The starting design was a helical minibinder of 65 residues, modelled against mitochondrial succinate dehydrogenase subunit 5 from rice (Oryza sativa subsp. japonica).

Target sequence: SSNEKHLPAISDPEVESAFKDLMAASWTGLPDSLVIEAKKAASKATDDKAGKEALLNVFRAAEACEEFGGVLVTLRMALDDLCGITGENVGPLPGYIEDAVKSAYKRYMKYLESFGPEENYLRKKVENELGTKMIHLKMRCSGVGSEWGKITLIGTSGISGSYVELRA

Starting binder: PSIAERLYMAAARRLRNENLSPAQLDDLERQLERAFAFALRMGDARPFRAFYRLLKAVRRRARSQ

Here is the predicted structure of the unmutated complex.
């Protein structure tokens, strides 16, 4: 709906600029200059308390997505190593990998559920940032025949990659 | 330090021993596999990447023997 893109109102220009820069950025690797800008704007003395809170919410989400996104990439690399070392016809995933995949899916779902009704713009940004990485993880699980390659991921239904993978 | 950080430091210390036997390297590999899954469950991404790097190092050394 149109409410999915409703952004918080921000009156302080420096707070608004930092907010917009964070929302426009990729959260895979936050540039140092962006982190410095966000921290400076968040520390500013301003009457725009609601805008400052919005900035802090986006900044915390960006940091969480950068961190968890790194976990997802590392886990995918571990799966890639299995496929490259032993081939795609290796049997079930080793137990420690399967436990990690389960935990990653659980953490992703829990994090998306944590966003409140006024944070829909933020939930959608997080879905875009983490959903792609979850799809890549799911594709690797599918490639090795894991049950985790067959589950439906929330927050990814609008991303064409998941539908292509499931049809194949 | 957190439980995950203590596990990381212990595994890293073991790997610095250049005289580990093949059986000891296999044991360390199992230790790191358990720690890898544990770190994700605890939600701390820093030890998670570190454990994976050590795990690859152990596997590389085991292959060279």
């Amino acid at each position: 709906s149109s409410n999915e893109k409703h952004l918080p109102a921000i009156s302080d220009p420096e707070v608004e600029s930092a907010f917009k820069d964070l929302m426009a950025a990729s959260w895979t690797g936050l540039p140092d200059s962006l982190v410095i800008e966000a921290k400076k704007a968040a520390s500013k003395a301003t009457d725009d308390k609601a805008g400052k809170e919005a900035l802090l919410n986006v900044f915390r989400a960006a940091e969480a997505c950068e961190e968890f996104g790194g976990v997802l990439v590392t886990l995918r690399m571990a799966l890639d190593d299995l496929c490259g070392i032993t081939g795609e016809n290796v049997g079930p995933l080793p137990g420690y990998i399967e436990d990690a995949v389960k935990s990653a899916y659980k953490r992703y779902m829990k994090y998306l559920e944590s966003f409140g009704p006024e944070e829909n713009y933020l939930r959608k940004k997080v879905e875009n940032e983490l959903g792609t990485k979850m799809i890549h993880l799911k594709m690797r699980c599918s490639g090795v025949g894991s049950e985790w390659g067959k589950i439906t991921l929330i927050g990814t239904s609008g991303i064409s990659g998941s539908y292509v993978e499931l049809r194949a | 330090p957190s439980i995950a950080e203590r596990l990381y430091m212990a595994a890293a210390r073991r790997l610095r021993n250049e005289n580990l036997s093949p059986a000891q390297l296999d044991d360390l590999e199992r230790q790191l596999e358990r720690a890898f899954a544990f770190a994700l469950r605890m939600g701390d991404a820093r030890p998670f990447r570190a454990f994976y790097r050590l795990l690859k190092a152990v596997r590389r050394r085991a292959r060279s023997q």

The binder laid its second and third helices across a helical face of the target. From helix 2, E33 rested against the target's Y96, F36 against L75, Y96 and A100, and L40 against V71, A100, S103 and A104. In the connecting loop, D44 sat near another negative charge, the target's E67.

From helix 3, A45 touched the target's E67 and hydrogen-bonded to it through the backbone. Binder F48 covered target V71 and T74, while binder Y52 lay on T74 and A78 and hydrogen-bonded to D81. Further along, L55 packed against the target's Y96 and R59 hydrogen-bonded to it.

All structures and binding changes described here were computed predictions, not experimental observations. Each candidate was compared with the baseline, the best design up to that point.

## Candidate 1: position 33

Swapping E to R at position 33 was expected to reduce affinity. The glutamate had rested against target Y96, and with a longer, oppositely charged side chain the binder could not be placed reliably. The starting design remained the baseline.

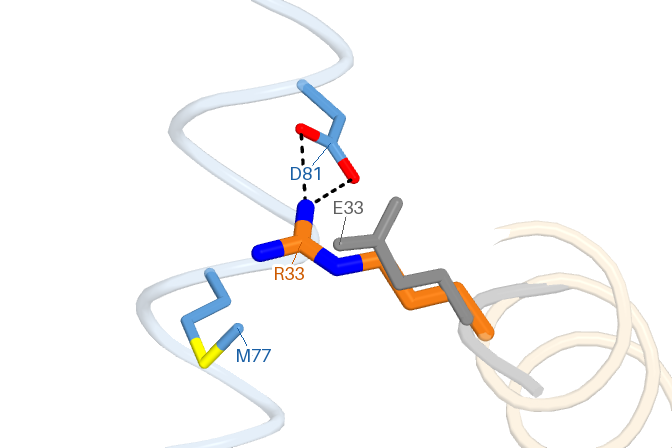
E to R at position 33, with the old binder laid onto the new pose, the old side chain gray, the new one orange, and target M77 and D81 blue. Here and below, any dashes link polar atoms that lie close in one sampled model; a bond that most other predictions lack is treated as absent in the text.

## Candidate 2: position 56

K to L at position 56 left predicted affinity about the same and was not kept. The lysine had only grazed target M77 and D81, and leucine grazed D81 alone. Elsewhere, binder R41 gained a salt bridge to target D99, while binder F36, L40 and L55 each lost some packing, changes that may have offset one another.

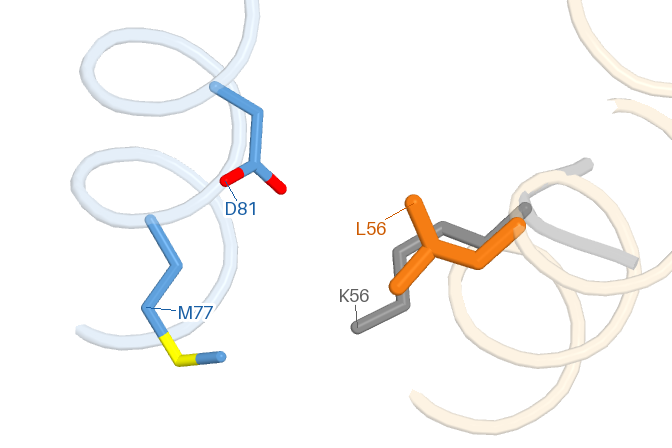
K to L at position 56, beside target M77 and D81.

## Candidate 3: position 40

With L to F at position 40, affinity was expected to fall. Leucine had fitted among target V71, A100, S103 and A104, but phenylalanine gave no dependable binding geometry. The ring may have been too bulky for that space.

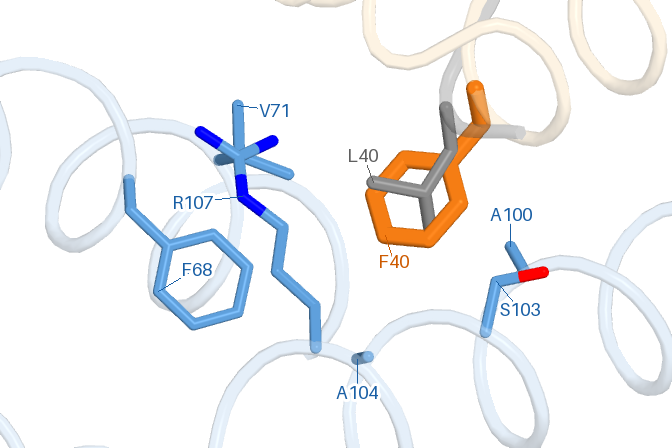
L to F at position 40, among target F68, V71, A100, S103, A104 and R107.

## Candidate 4: position 55

The swap of L to F at position 55 was predicted to reduce affinity. Leucine had leaned on target Y96. Although aromatic rings can pack well together, the modelled complex became uncertain and offered no evidence of such a pairing.

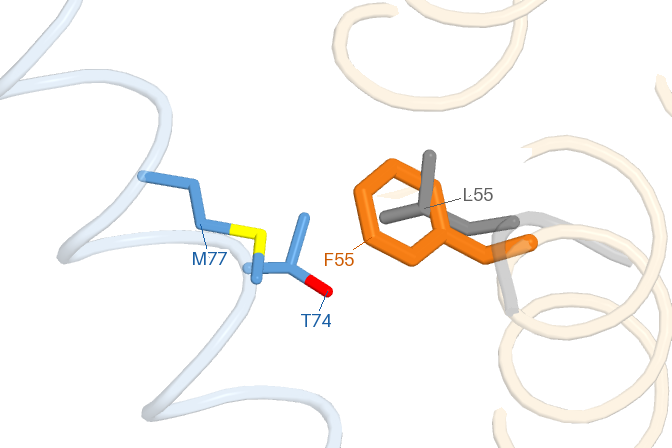
L to F at position 55, with the old binder laid onto the new pose and target T74 and M77 drawn.

## Candidate 5: position 48

Changing F to W at position 48 lowered the expected affinity. Phenylalanine had covered target V71 and T74, whereas the tryptophan variant found no convincing fit, perhaps because its larger ring crowded the target helix.

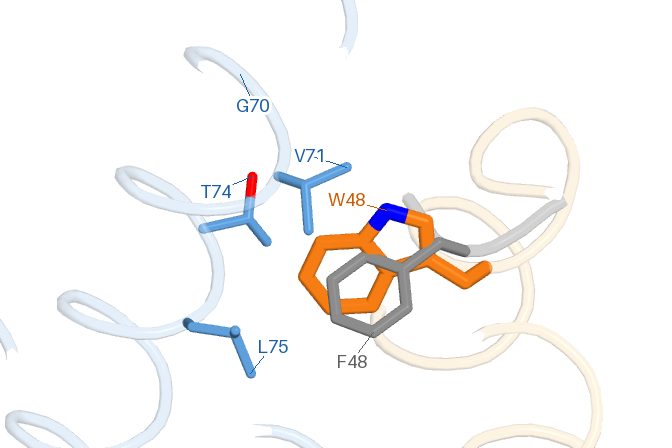
F to W at position 48, with target G70, V71, T74 and L75.

## Candidate 6: position 59

R to W at position 59 was expected to reduce affinity. Arginine had hydrogen-bonded to target Y96, and with tryptophan the binder's placement was doubtful. Losing a flexible hydrogen-bond donor was a plausible cause. The baseline was still the starting design.

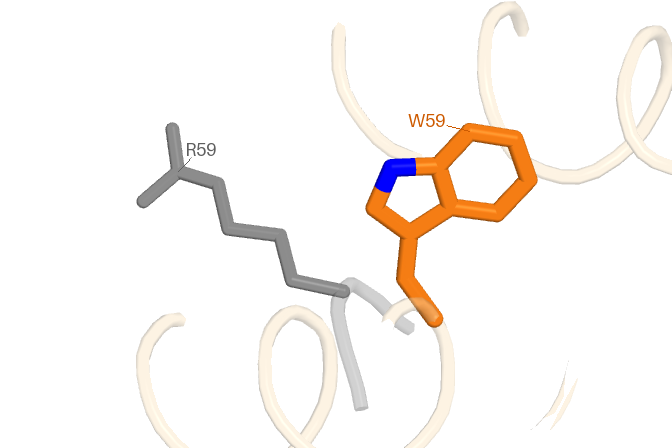
R to W at position 59, with the old binder laid onto the new pose and no target residue close enough to draw.

## Candidate 7: position 40

L to V at position 40 was expected to enhance affinity greatly, and this candidate became the baseline. Valine kept leucine's contacts with target V71 and A104 but gave up A100 and S103. Nearby, binder A37 gained packing against target D99 and A100, and binder F36 traded L75 for I97, while binder L55 lost its packing against Y96.

Taken with the phenylalanine result, this suggested that a smaller hydrophobic side chain let helix 2 settle more comfortably against the target.

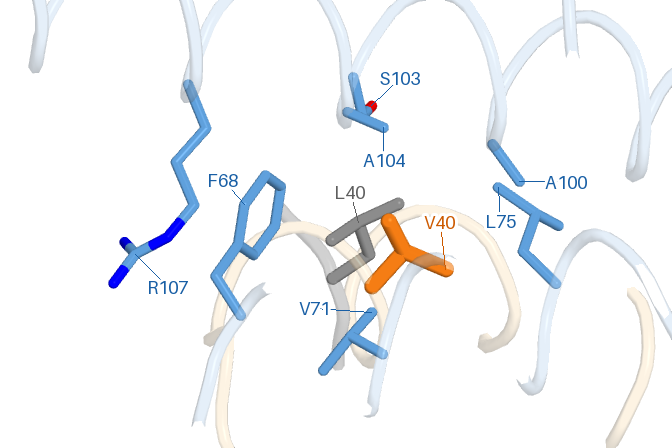
L to V at position 40, among target residues including V71, A100, S103 and A104.

## Candidate 8: position 49

On the baseline carrying V40, R to Y at position 49 was predicted to reduce affinity sharply. Arginine had only brushed target T74, yet the tyrosine variant had no reliable bound arrangement. So faint a contact did not explain so large a loss.

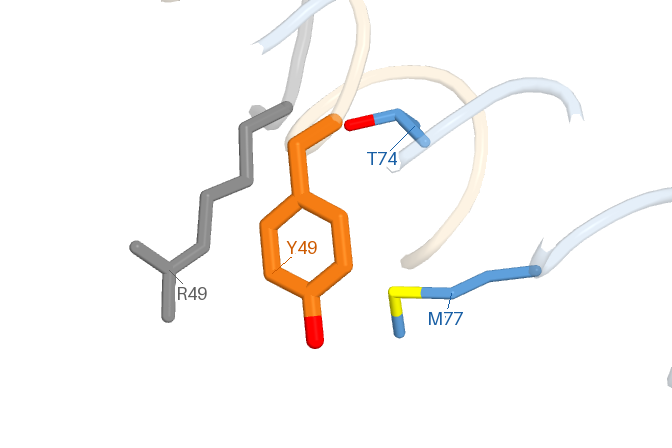
R to Y at position 49, near target T74 and M77.

## Candidate 9: position 56

For K to R at position 56, the prediction was a large reduction in affinity. Lysine had been just within reach of target D81, and arginine preserved its charge, but the complex could no longer be modelled with confidence. The contacts gave no clear reason.

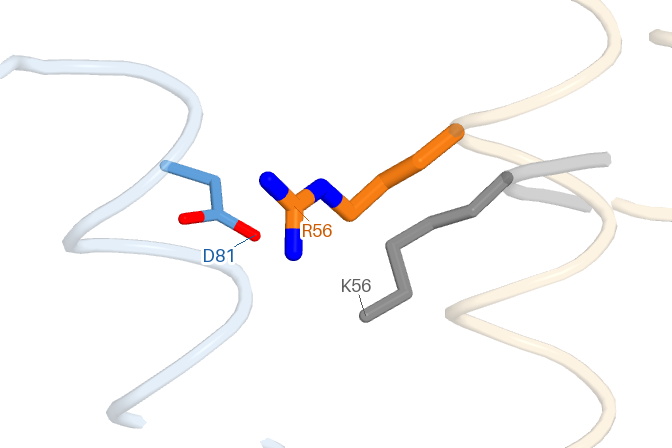
K to R at position 56, with target D81.

## Candidate 10: position 49

Swapping R to N at position 49 was expected to reduce affinity greatly. The light touch on target T74 gave way to an uncertain placement of the binder. Asparagine and tyrosine both removed a positive charge, but whether that mattered on this baseline was unresolved, and arginine stayed.

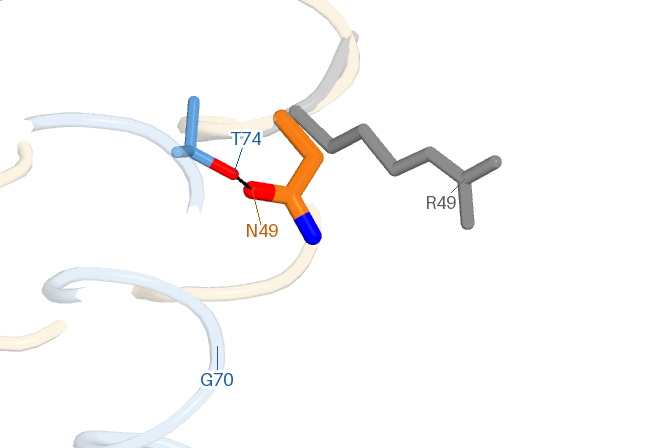
R to N at position 49, near target G70 and T74.

## Candidate 11: position 48

F to Q at position 48 brought a large predicted enhancement of affinity and was carried forward with V40. On the baseline, phenylalanine had contacted target V71, T74 and L75. Glutamine still lay against V71 and T74 and added a hydrogen bond to the backbone of V71. Meanwhile, binder F36 regained target L75 and left I97 and A100, and binder A37 left D99.

Since tryptophan had fared poorly here, the site appeared to prefer a slimmer side chain that could both pack and offer a polar tip to the target backbone.

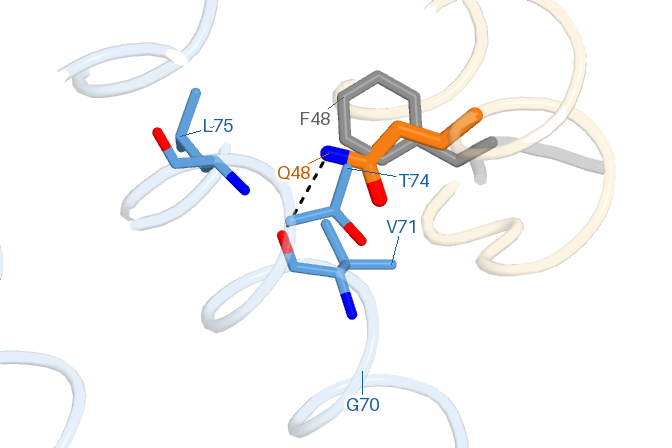
F to Q at position 48, with target G70, V71, T74 and L75.

## Candidate 12: positions 44 and 52

Together, D to N at position 44 and Y to W at position 52 were expected to leave affinity essentially unchanged. Asparagine removed the like-charge pairing with target E67 and only skimmed E67 and V71. Tryptophan retained tyrosine's contact with target A78 and hydrogen bond to D81, and added packing against D81, L82 and Y96. Binder K56 also formed a salt bridge to D81.

The added contacts did not amount to a gain, and the effects of the two swaps could not be separated. Neither was kept.

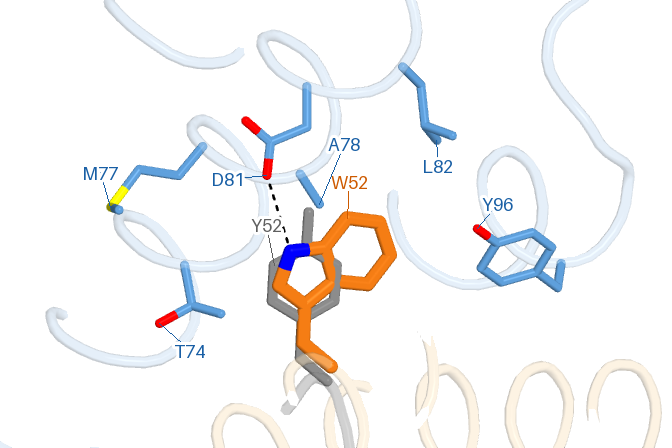
Y to W at position 52, among target T74, M77, A78, D81, L82 and Y96.

## Candidate 13: position 45

A to K at position 45 made no appreciable difference to predicted affinity, so the baseline held. Like alanine, lysine touched target E67 and G70 and made the backbone hydrogen bond to E67. Its positive charge produced no salt bridge with that glutamate.

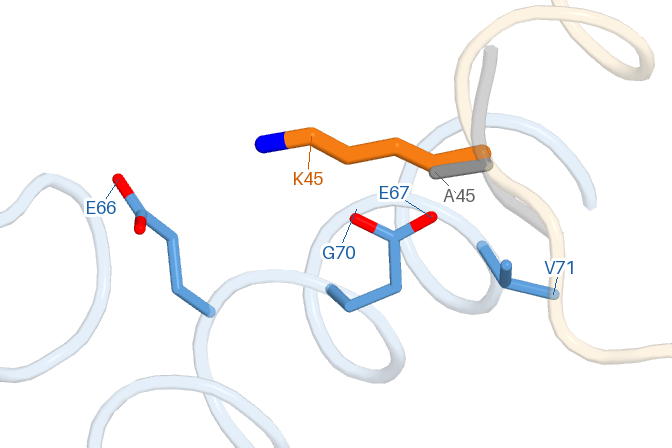
A to K at position 45, beside target E66, E67, G70 and V71.

## Candidate 14: positions 45 and 49

Combining A to K at position 45 with R to Y at position 49 was expected to enhance affinity slightly, and both swaps entered the baseline. Lysine kept alanine's contacts and also reached target V71. Arginine had by now been packing against target T74, whereas tyrosine only brushed T74 and M77. Binder Y52 gained packing against target M77 and D81, and binder K56 formed a salt bridge to D81.

The lysine swap alone had been neutral, which hinted that tyrosine helped in its company. Yet the same tyrosine had been very costly when the binder still carried A45 and F48, so its effect seemed to depend on its neighbours.

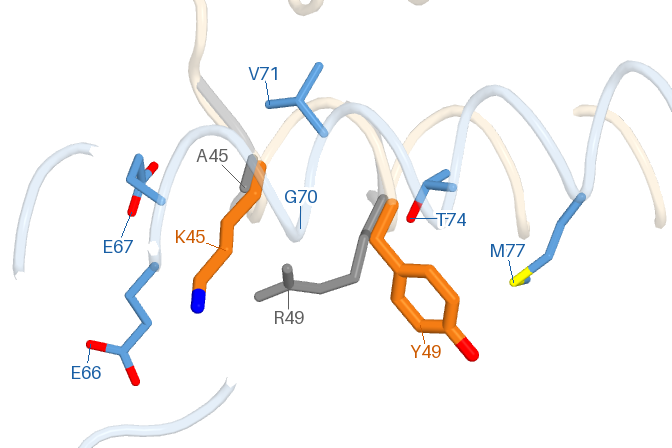
A to K at position 45 and R to Y at position 49, with target E66, E67, G70, V71, T74 and M77.

## Candidate 15: position 37

With A to F at position 37, a steep reduction in affinity was predicted. Alanine had sat at the edge of contact with target Y96 and A100, and phenylalanine left the binder without a trustworthy pose. There was probably too little room for a ring, and alanine was retained.

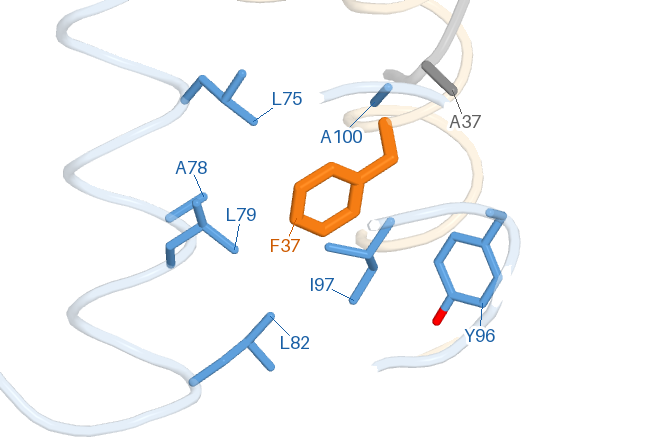
A to F at position 37, among target residues including L75, Y96, I97 and A100.

## Candidate 16: position 56

Applied to the current baseline, K to R at position 56 was expected to leave affinity much as it was, and it was not adopted. Both side chains formed a salt bridge to target D81. The contrast with candidate 9 suggested that tolerance of arginine depended on the surrounding interface, where this bridge was now established.

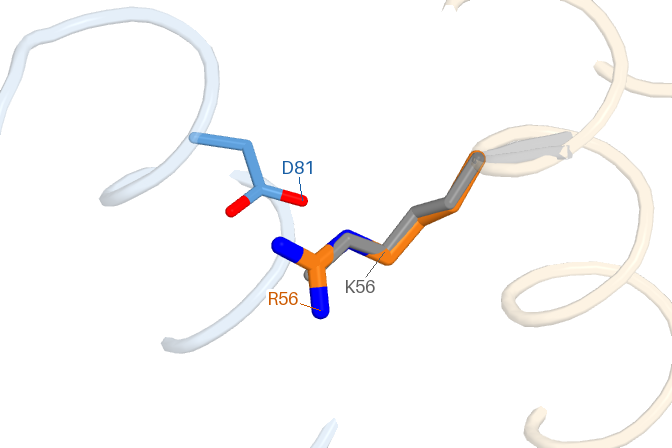
K to R at position 56, beside target D81.

## Candidate 17: position 45

After K to Y at position 45, predicted affinity held steady, and lysine stayed. Tyrosine reproduced the packing against target E67, G70 and V71 and the backbone hydrogen bond to E67. This position seemed to work mainly through its backbone.

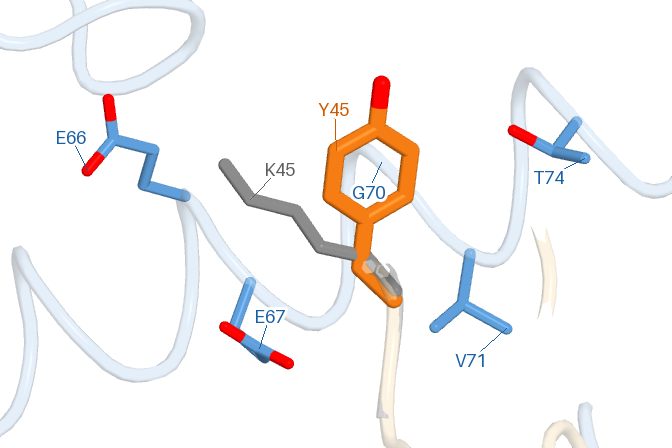
K to Y at position 45, with target E66, E67, G70, V71 and T74.

## Candidate 18: position 33

E to Y at position 33 was expected to reduce affinity and was not carried forward. Tyrosine kept glutamate's contact with target Y96 and added L82. Binder R34 and A37 also gained packing against Y96, and binder F36 against T74. However, target Y96 lost its packing with F36 and its hydrogen bond from binder R59, and those losses may have outweighed the new contacts.

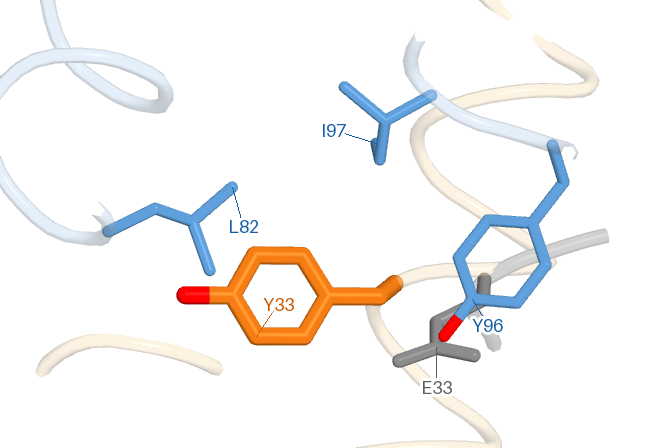
E to Y at position 33, near target L82, Y96 and I97.

## The final design

Candidate 14 was the best overall, with a confidently modelled interface and a predicted affinity far above that of the start. It carried L to V at position 40, A to K at position 45, F to Q at position 48 and R to Y at position 49.

Final binder: PSIAERLYMAAARRLRNENLSPAQLDDLERQLERAFAFAVRMGDKRPQYAFYRLLKAVRRRARSQ

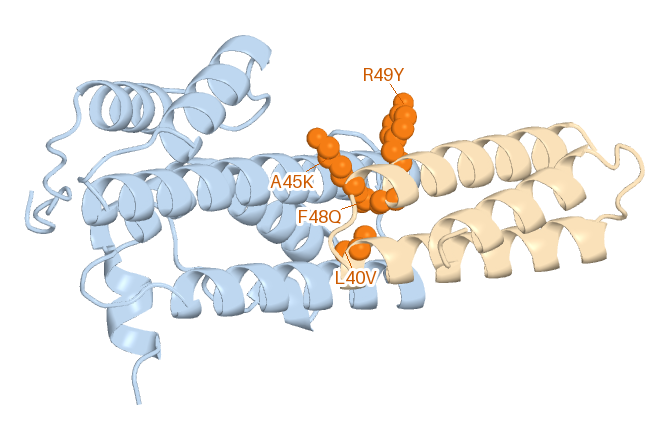
The whole final complex, with the target pale blue, the binder pale orange and the side chains that differ from the start as orange spheres.

## What the target wanted from a binder

The predictions most strongly favored a compact hydrophobic residue at binder position 40 and a slim hydrogen-bonding one at position 48. In the final model, V40 sat against target V71 and A100, while Q48 lay on target V71 and T74 and bonded to the V71 backbone.

Around them, the favored design kept aromatic residues at positions 36 and 52. Binder F36 covered target L75, A78 and Y96, and binder Y52 spanned T74, M77, A78 and D81, hydrogen-bonding to the last. Either lysine or arginine at position 56 could pair with target D81 in this setting. Binder E33 and R59 were best left in contact with target Y96, and binder R41 made a backbone hydrogen bond with target R107. Position 45 accepted alanine, lysine or tyrosine while holding its backbone bond to target E67.

The predictions disfavored larger aromatic replacements at positions 37, 40, 48, 55 and 59, and arginine or tyrosine at position 33. Swaps at positions 49 and 56 could be very costly on one baseline and acceptable on another, so they called for checking in each new setting. Overall, the models favored side chains sized to the target's helical surface, with well-placed hydrogen bonds, over added bulk.